# Side-chain swaps in a nanobody against a bacterial EndoU nuclease

The target was an EndoU nuclease domain-containing protein from Bacilli, and the binder was a 126-residue nanobody.

Target sequence: MENWGKKASRAKVPKVEIPEQSLKHANVGDFTVNPSTGKVSKMKGGGHGQTNIDFLKENGFEVNIEKTYPNGVRTGNVPHHKTPSKRTGTGQSWFPENWTGKDIETAGQQIASQPNFSSAKNGEVIFGDYNGVRVGVIKTDGKIGTIFPDGTKQP

Starting nanobody sequence: EVQLVESGGGLVQPGGSLRLSCAASGRTFSSYNYAWFRQAPGQEREFVAGIYRVPGTKLYADSVRGRFTNSRDNSKNTLYLQMNSLRAEDTAVYYCAAWLAGRDSGSGYGPPSYYWGQGTLVTVSS

The two are predicted to dock like this:
Amino acid sequence: MENWGKKASRAKVPKVEIPEQSLKHANVGDFTVNPSTGKVSKMKGGGHGQTNIDFLKENGFEVNIEKTYPNGVRTGNVPHHKTPSKRTGTGQSWFPENWTGKDIETAGQQIASQPNFSSAKNGEVIFGDYNGVRVGVIKTDGKIGTIFPDGTKQP
Amino acid sequence: EVQLVESGGGLVQPGGSLRLSCAASGRTFSSYNYAWFRQAPGQEREFVAGIYRVPGTKLYADSVRGRFTNSRDNSKNTLYLQMNSLRAEDTAVYYCAAWLAGRDSGSGYGPPSYYWGQGTLVTVSS
């Protein structure tokens, strides 16, 4: 449904659109909220940007950084996470501190432009490199669902 | 102290839109978390939408996600709640609330110490 001006019909547009909720999921993360108080109660998932760490600390949550790779990728845990494997050890990963939500977005777009993304199944993880960071993208409903740094392998 | 004054409530048909405003006065507007709550007759006050001090942090109740958008304008010390696709069950008195961000606002016991507005009534009816 094209209505205004020229449709950008150039084949193989390199920039893949990422749903706004997927970007918020990857950068800030998802949380439960106590409906009576409005207080953040538990982290549900995502949250790979520095904004997640800032938000957790602002709300009094413990954040444990256990390892920092030379490229700045961090791994650790969030005891108030709903997912048990992320409450201890190194189950949670974060992009380098100086990465913004825009950096995360651009990384996701670059990985999703790889040929193997279009053929990937929903739930499949596609890895690639962006600015010296090994980045994973999970496909959901044909689109980028989440973007995260590989917590087990960095350059 | 912060004082909060809501406005923009009214009568609207199902499927319609309203924009609520919350004018905040007092020092240190930027030091607070803000949220909209609502209370329907015979119900407990419930969280609707939060906008937190950390930039880019917004949370919504599941019942309003995708329909309501919370925002803040720091230059005007004003919060907005854009309500689209309104339904009869959105009928309530809507309250703006503020509480200090910081070390004592975590997931511990009890609610924070809130500052509340007076409320603005939204009625969604044919």

Residues are numbered sequentially along each chain, without an antibody numbering scheme. All structures and judgments of binding here came from computation, not measurement.

The site on the target included a loop from Asn34 to Val40, strand residues Phe31 and Val33, and a helical surface bearing Thr51, Asp54, Phe55, Glu58 and Asn59. In the starting model, the nanobody's framework residues Phe37 and Phe47 lay against the loop, CDR2 reached the strand and helix, and CDR3 touched both loop and helix.

Each variant was made from the best design so far, called the parent sequence, and compared with it.

## Y109E/G110Q

If tested, Y109E/G110Q was expected to come out ahead of the parent sequence. In CDR3, Tyr109 had only grazed the target's Lys39, while the backbone of Gly110 had hydrogen-bonded to it. Neither new residue kept a steady contact. Elsewhere, the binder's Tyr114 gained packing on target Thr37, and its Ser107 lost packing on target Phe61.

Replacing glycine restricts a backbone, so the loop may have settled differently, but the contacts offered no clear explanation. Both swaps were carried forward.

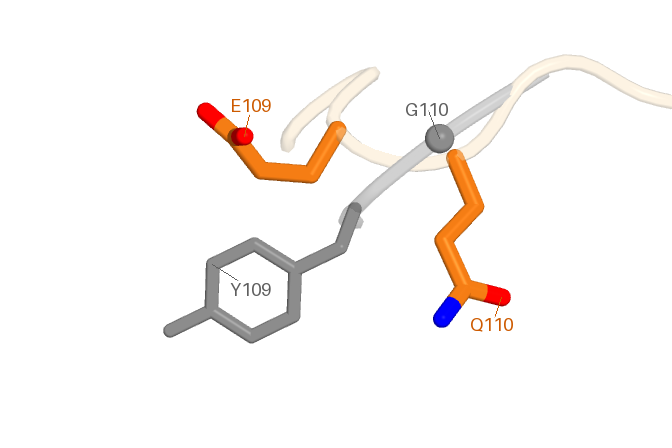
Y109E/G110Q in close-up, with old side chains gray and new ones orange; target residues, blue in these views, are too distant to be drawn here. Throughout, dashed lines are the polar contacts of just the one model drawn; the text follows the consensus of the predictions, so the two can differ.

## Y52T/G106H

Carrying Y52T/G106H, the binder was predicted to interact far more weakly than the parent sequence. Tyr52 in CDR2 had hydrogen-bonded to the backbone of target Gly38 and packed against target Phe55, whereas Gly106 in CDR3 had no steady contact. The variant could not be placed reliably on the target.

Threonine retains a hydroxyl but lacks the reach and aromatic face of tyrosine, which made position 52 the likelier cause. A contribution from His106 could not be excluded, and the pair was dropped.

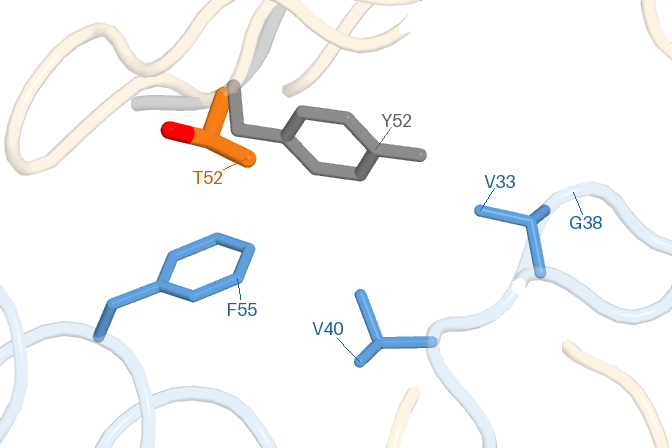
Y52T, laid onto the parent's pose, with target Val33, Gly38, Val40 and Phe55.

## E109R/P111H

As a variant of the parent sequence, E109R/P111H was a stronger predicted binder. Neither CDR3 position touched the target steadily before or after, although the binder's Trp99 gained packing against target Lys39.

One swap reversed a charge and the other removed proline's backbone constraint. Either might have shifted neighboring residues, so any benefit was probably indirect. The variant became the parent.

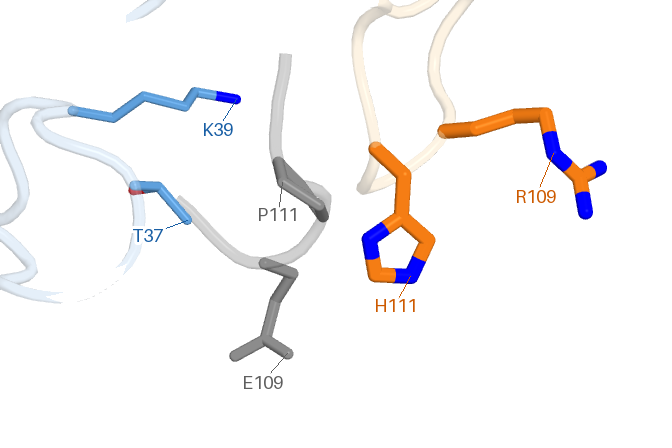
E109R/P111H with target Thr37 and Lys39.

## P55G/A101V

P55G/A101V was expected to finish level with the parent sequence in a binding test. At position 55 in CDR2, glycine brushed target Thr51 just as proline had. In CDR3, the larger Val101 turned alanine's slight contact with target Glu58 into packing, while the binder's Trp99 lost its packing on Lys39.

The gain and loss may have offset each other. Neither swap was kept.

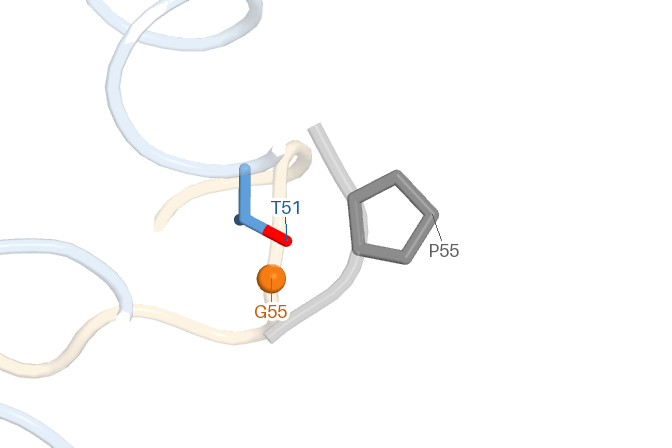
P55G with target Thr51.

## R103T/Y114S

With R103T/Y114S, the modelled interaction was much weaker than that of the parent sequence. Both positions lay in CDR3. Arg103 had made only glancing contact with target Glu58, but Tyr114 had packed on target Thr37 and hydrogen-bonded to its backbone. Neither replacement held a steady contact.

Serine was probably too short to deliver its hydroxyl to the same place, and it had no ring for packing. This suggested that Tyr114 mattered, though losing the arginine may also have contributed. The parent was retained.

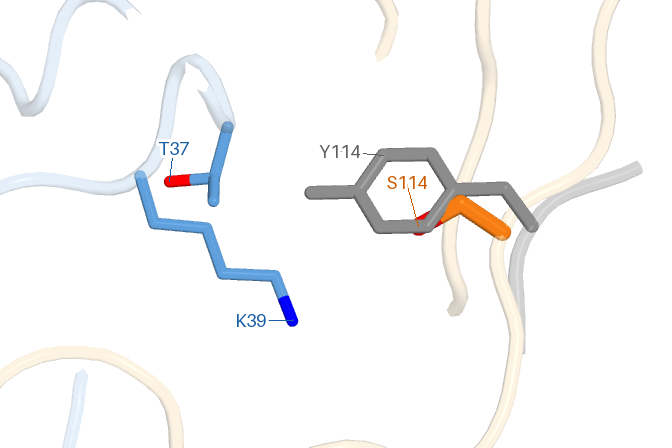
Y114S with target Thr37 and Lys39.

## Y34L/W99F

The Y34L/W99F variant was predicted to bind about as well as the parent sequence. Position 34 in CDR1 had no steady target contact with either residue. In CDR3, Phe99 packed on target Gly38 and Lys39 as tryptophan had. The binder's Ala101 also gained packing on Glu58, and its Arg103 a hydrogen bond to target His80.

A smaller aromatic ring apparently sufficed to cover this part of the target loop. The added contacts brought no net advantage, and the swaps were not adopted.

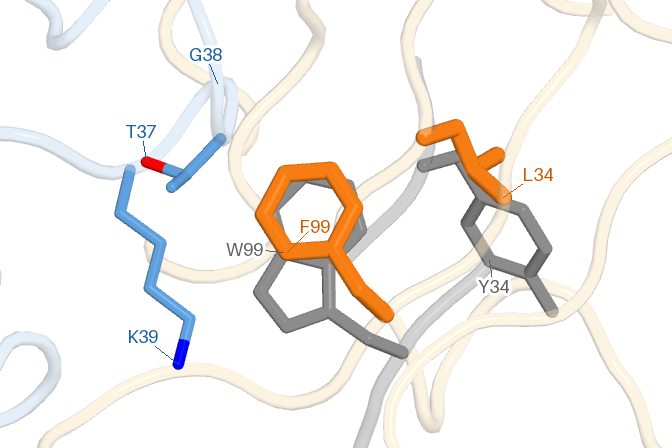
Y34L/W99F with target Thr37, Gly38 and Lys39.

## Y52G/R103Y

If tested, Y52G/R103Y was expected to fall far behind the parent sequence. No dependable model of the complex emerged. Glycine removed the side chain with which the binder's Tyr52 had linked target Gly38 and Phe55, while the other swap replaced an arginine at the margin of target Glu58.

Tyr52 had now been removed alongside different partners with the same result. That strengthened the inference that it anchored the pose, without isolating its effect. The variant was discarded.

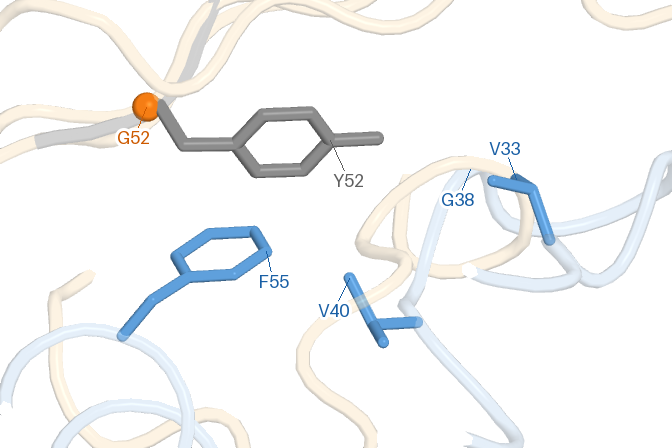
Y52G, superimposed on the parent's pose, with target Val33, Gly38, Val40 and Phe55.

## S30N/P112T

Carrying S30N/P112T, the binder formed a stronger predicted interaction than the parent sequence. Position 30 in CDR1 remained without steady contact. In CDR3, Pro112 had scarcely reached target Lys39, whereas Thr112 both packed against it and hydrogen-bonded to it.

Threonine suits a lysine neighbor because its hydroxyl can accept a hydrogen bond while its methyl group rests against the hydrocarbon stem. This was a plausible source of the gain, although the swaps were not tried separately. Both entered the parent sequence.

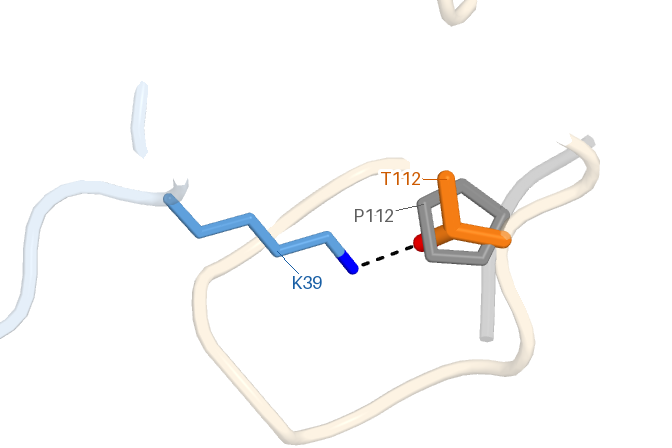
P112T with target Lys39.

## R53G

As a single swap in the parent sequence, R53G gave a weaker predicted binder. Arg53 in CDR2 had formed a salt bridge with target Glu58, which glycine hardly touched. The binder's Val54 also lost packing on target Asp54 and Glu58, and the backbone of its Gly102 lost a hydrogen bond to Glu58.

Here the cost could be assigned to one position. Arginine complemented the acidic helix and probably helped hold its neighbors against it. Arg53 stayed.

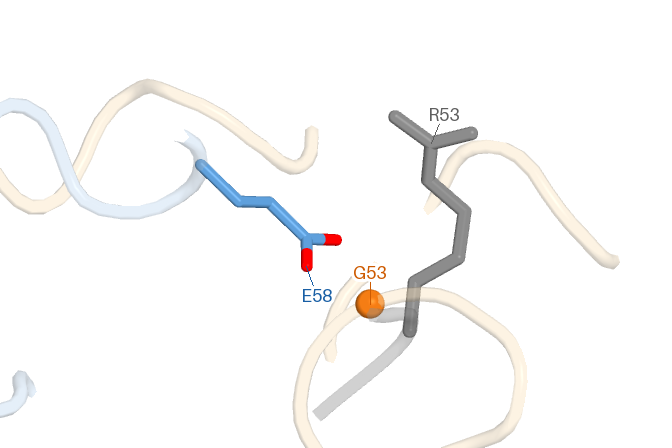
R53G with target Glu58.

## V54K

V54K was expected to trail the parent sequence if tested. The binder's Val54, in CDR2, had packed on target Asp54 and Glu58. Lysine kept only the Glu58 packing, and the backbone hydrogen bond from the binder's Gly102 to Glu58 disappeared.

A positive charge might seem ideal beside acidic residues, yet no salt bridge formed. The compact, branched valine apparently fitted the helix better than a long, flexible chain, and it was retained.

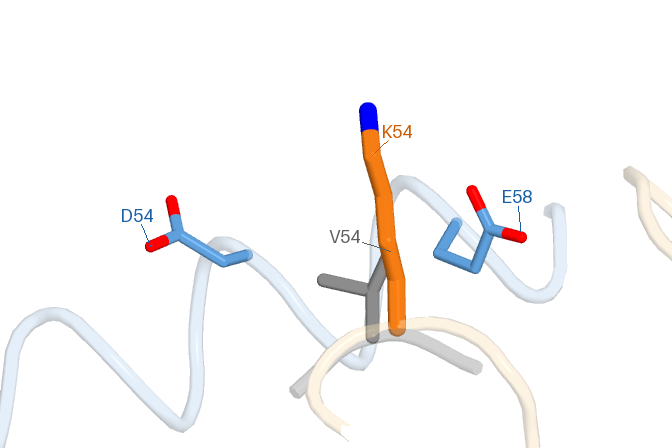
V54K with target Asp54 and Glu58.

## K58G/L59Y

With K58G/L59Y in CDR2, the computed interaction was weaker than that of the parent sequence. Position 58 only skimmed target Lys24 in either form. Leu59 had packed on target Phe31 and Val33, whereas Tyr59 packed on Val33 and Val40.

The changes spread. The binder's Tyr52 moved its hydrogen bond from the backbone of Gly38 to that of Val40, Phe47 lost its backbone hydrogen bond to Pro35, and Trp99 came off Gly38. New packing of Tyr52 on target Asn59 and Tyr114 on Lys39 evidently did not compensate. The bulkier tyrosine may have displaced the target loop, or glycine may have loosened CDR2. Neither swap was kept.

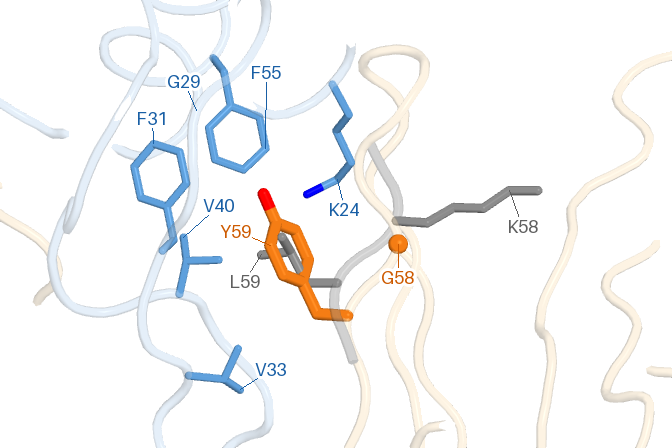
K58G/L59Y with nearby target residues, including Lys24, Phe31, Val33 and Val40.

## R53N/Y114W

The R53N/Y114W variant was predicted to bind far less well than the parent sequence, and its position on the target could not be established with confidence. Asparagine lacked the charge and length behind the salt bridge from the binder's Arg53 to target Glu58. Tryptophan remained aromatic but was larger than Tyr114 and lacked its hydroxyl, the likely donor to the backbone of target Thr37.

Disturbing the helix and loop contacts together may have explained the size of the loss. The parent was unchanged.

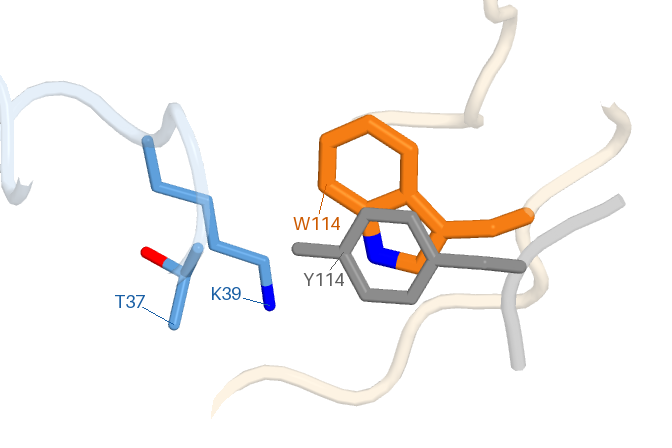
Y114W with target Thr37 and Lys39.

## P55A

If tested, P55A was expected to outperform the parent sequence. In the current parent, the binder's Pro55 packed on target Thr51, whereas alanine only lightly touched Thr51 and Val28. The binder's Gly102 lost its backbone hydrogen bond to Glu58, and framework Arg65 came close to the like-charged target Lys44.

These contacts did not explain the gain. Alanine may have relaxed CDR2 without the full flexibility of glycine, which had brought no gain when paired with A101V. The result also showed that the Gly102 hydrogen bond was dispensable. Ala55 was carried forward.

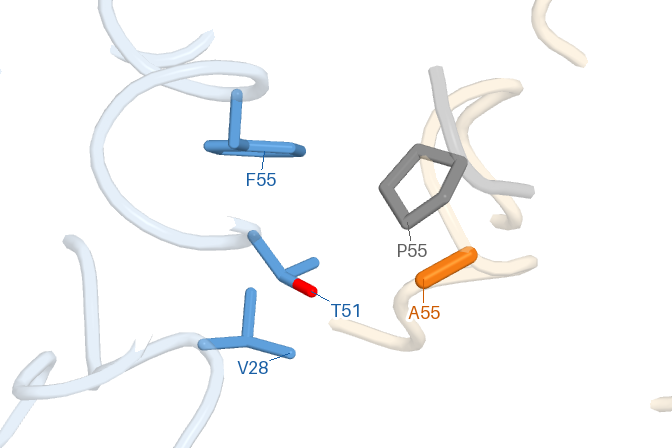
P55A with target Val28, Thr51 and Phe55.

## T57V/W99L

Carrying T57V/W99L, the binder had a weaker modelled interaction than the parent sequence. Val57 in CDR2 packed on target Val28 and Phe55 just as the similarly shaped threonine had. Trp99 had packed on target Gly38, but leucine made only faint contact with Thr37 and Gly38. The binder's Asp104 and Thr112 also lost their hold on target Lys39.

Since phenylalanine had been tolerated at position 99, a flat ring may have been needed to support this part of CDR3, though Val57 could not be cleared. The pair was set aside.

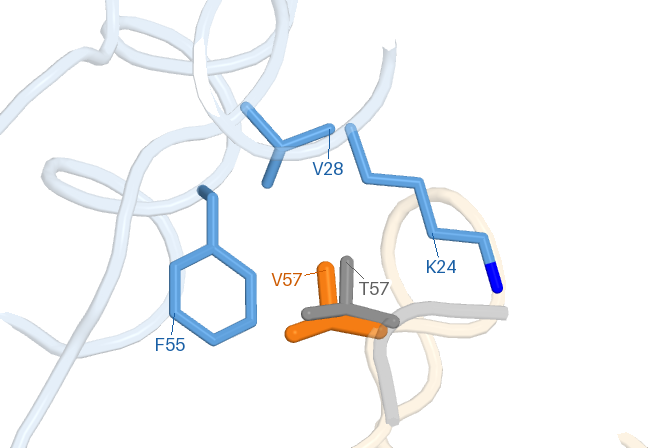
T57V with target Lys24, Val28 and Phe55.

## A55T/Y114V

As a variant of the parent sequence, A55T/Y114V was a much weaker predicted binder. Thr55 packed on target Thr51 and Phe55, making fuller contact than alanine, and the backbones of the binder's Val54 and Lys58 gained hydrogen bonds to target Glu58 and Lys24, respectively. However, Val114 lost tyrosine's packing and hydrogen bond at target Thr37. Val54 also came away from target Asp54 and Phe55, and the binder's Asp104 from Lys39.

Every variant lacking Tyr114 had fared far worse, which pointed to that position, although Thr55 may also have crowded its neighbor. The swaps were not kept.

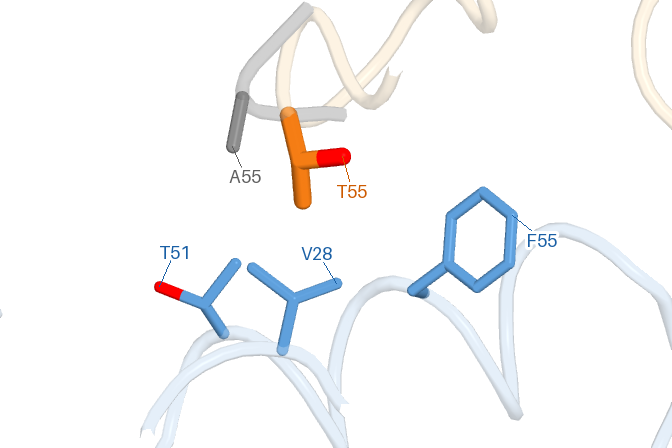
A55T with target Val28, Thr51 and Phe55.

## S105H

S105H was expected to come out about even with the parent sequence if tested. Ser105 in CDR3 had just brushed target Asn59, whereas histidine packed on target Gly60.

This position seemed to lie at a tolerant edge of the site, where extra contact added little. Serine was retained.

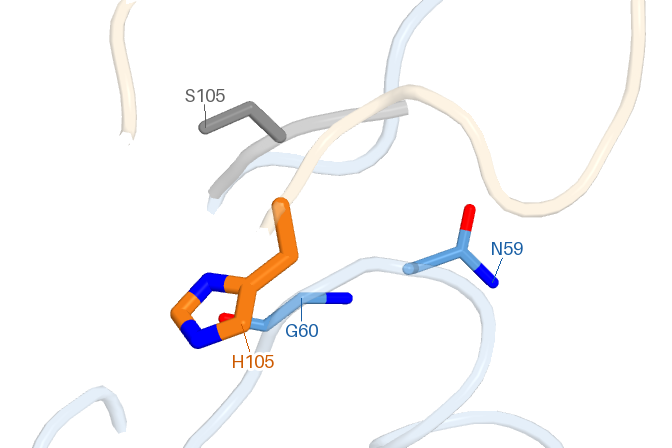
S105H with target Asn59 and Gly60.

## The final design

The best design overall was the P55A variant, which differed from the start by S30N/P55A/Y109R/G110Q/P111H/P112T. It was predicted to bind far better than the starting nanobody, and its interface was modelled with confidence.

Final nanobody sequence: EVQLVESGGGLVQPGGSLRLSCAASGRTFNSYNYAWFRQAPGQEREFVAGIYRVAGTKLYADSVRGRFTNSRDNSKNTLYLQMNSLRAEDTAVYYCAAWLAGRDSGSGRQHTSYYWGQGTLVTVSS

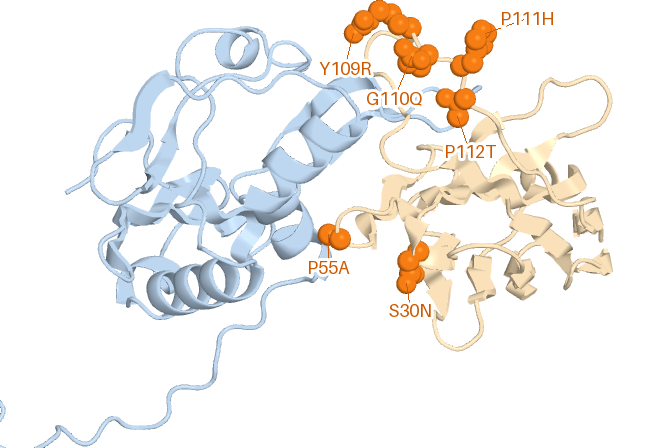
The whole final complex, with the target pale blue, the binder pale orange and side chains that differ from the start as orange spheres.

## What this target wants from a binder

Along the target's Pro35 to Lys39 loop, the predictions favored aromatic side chains that could cover the backbone and hydrogen-bond to it. Tyrosine was preferred at binder positions 52 and 114, and tryptophan or phenylalanine at 99, although this evidence came from paired swaps. Threonine at 112 suited target Lys39. Framework Phe37 and Phe47 also packed on the loop but were never varied.

On the target helix, single swaps supported a long, positive Arg53 opposite Glu58, a compact Val54 beside it, and alanine over proline at binder position 55. Leucine at 59 suited the hydrophobic patch formed by target Phe31 and Val33.

The predictions argued against replacing either anchoring tyrosine, removing the salt bridge, putting lysine at 54 and, less certainly, using leucine at 99 or tyrosine at 59. They favored preserving this core while varying nearby positions, such as 55 and 109 to 112, and judging each swap by the whole interface, since added contacts alone did not ensure better predicted binding.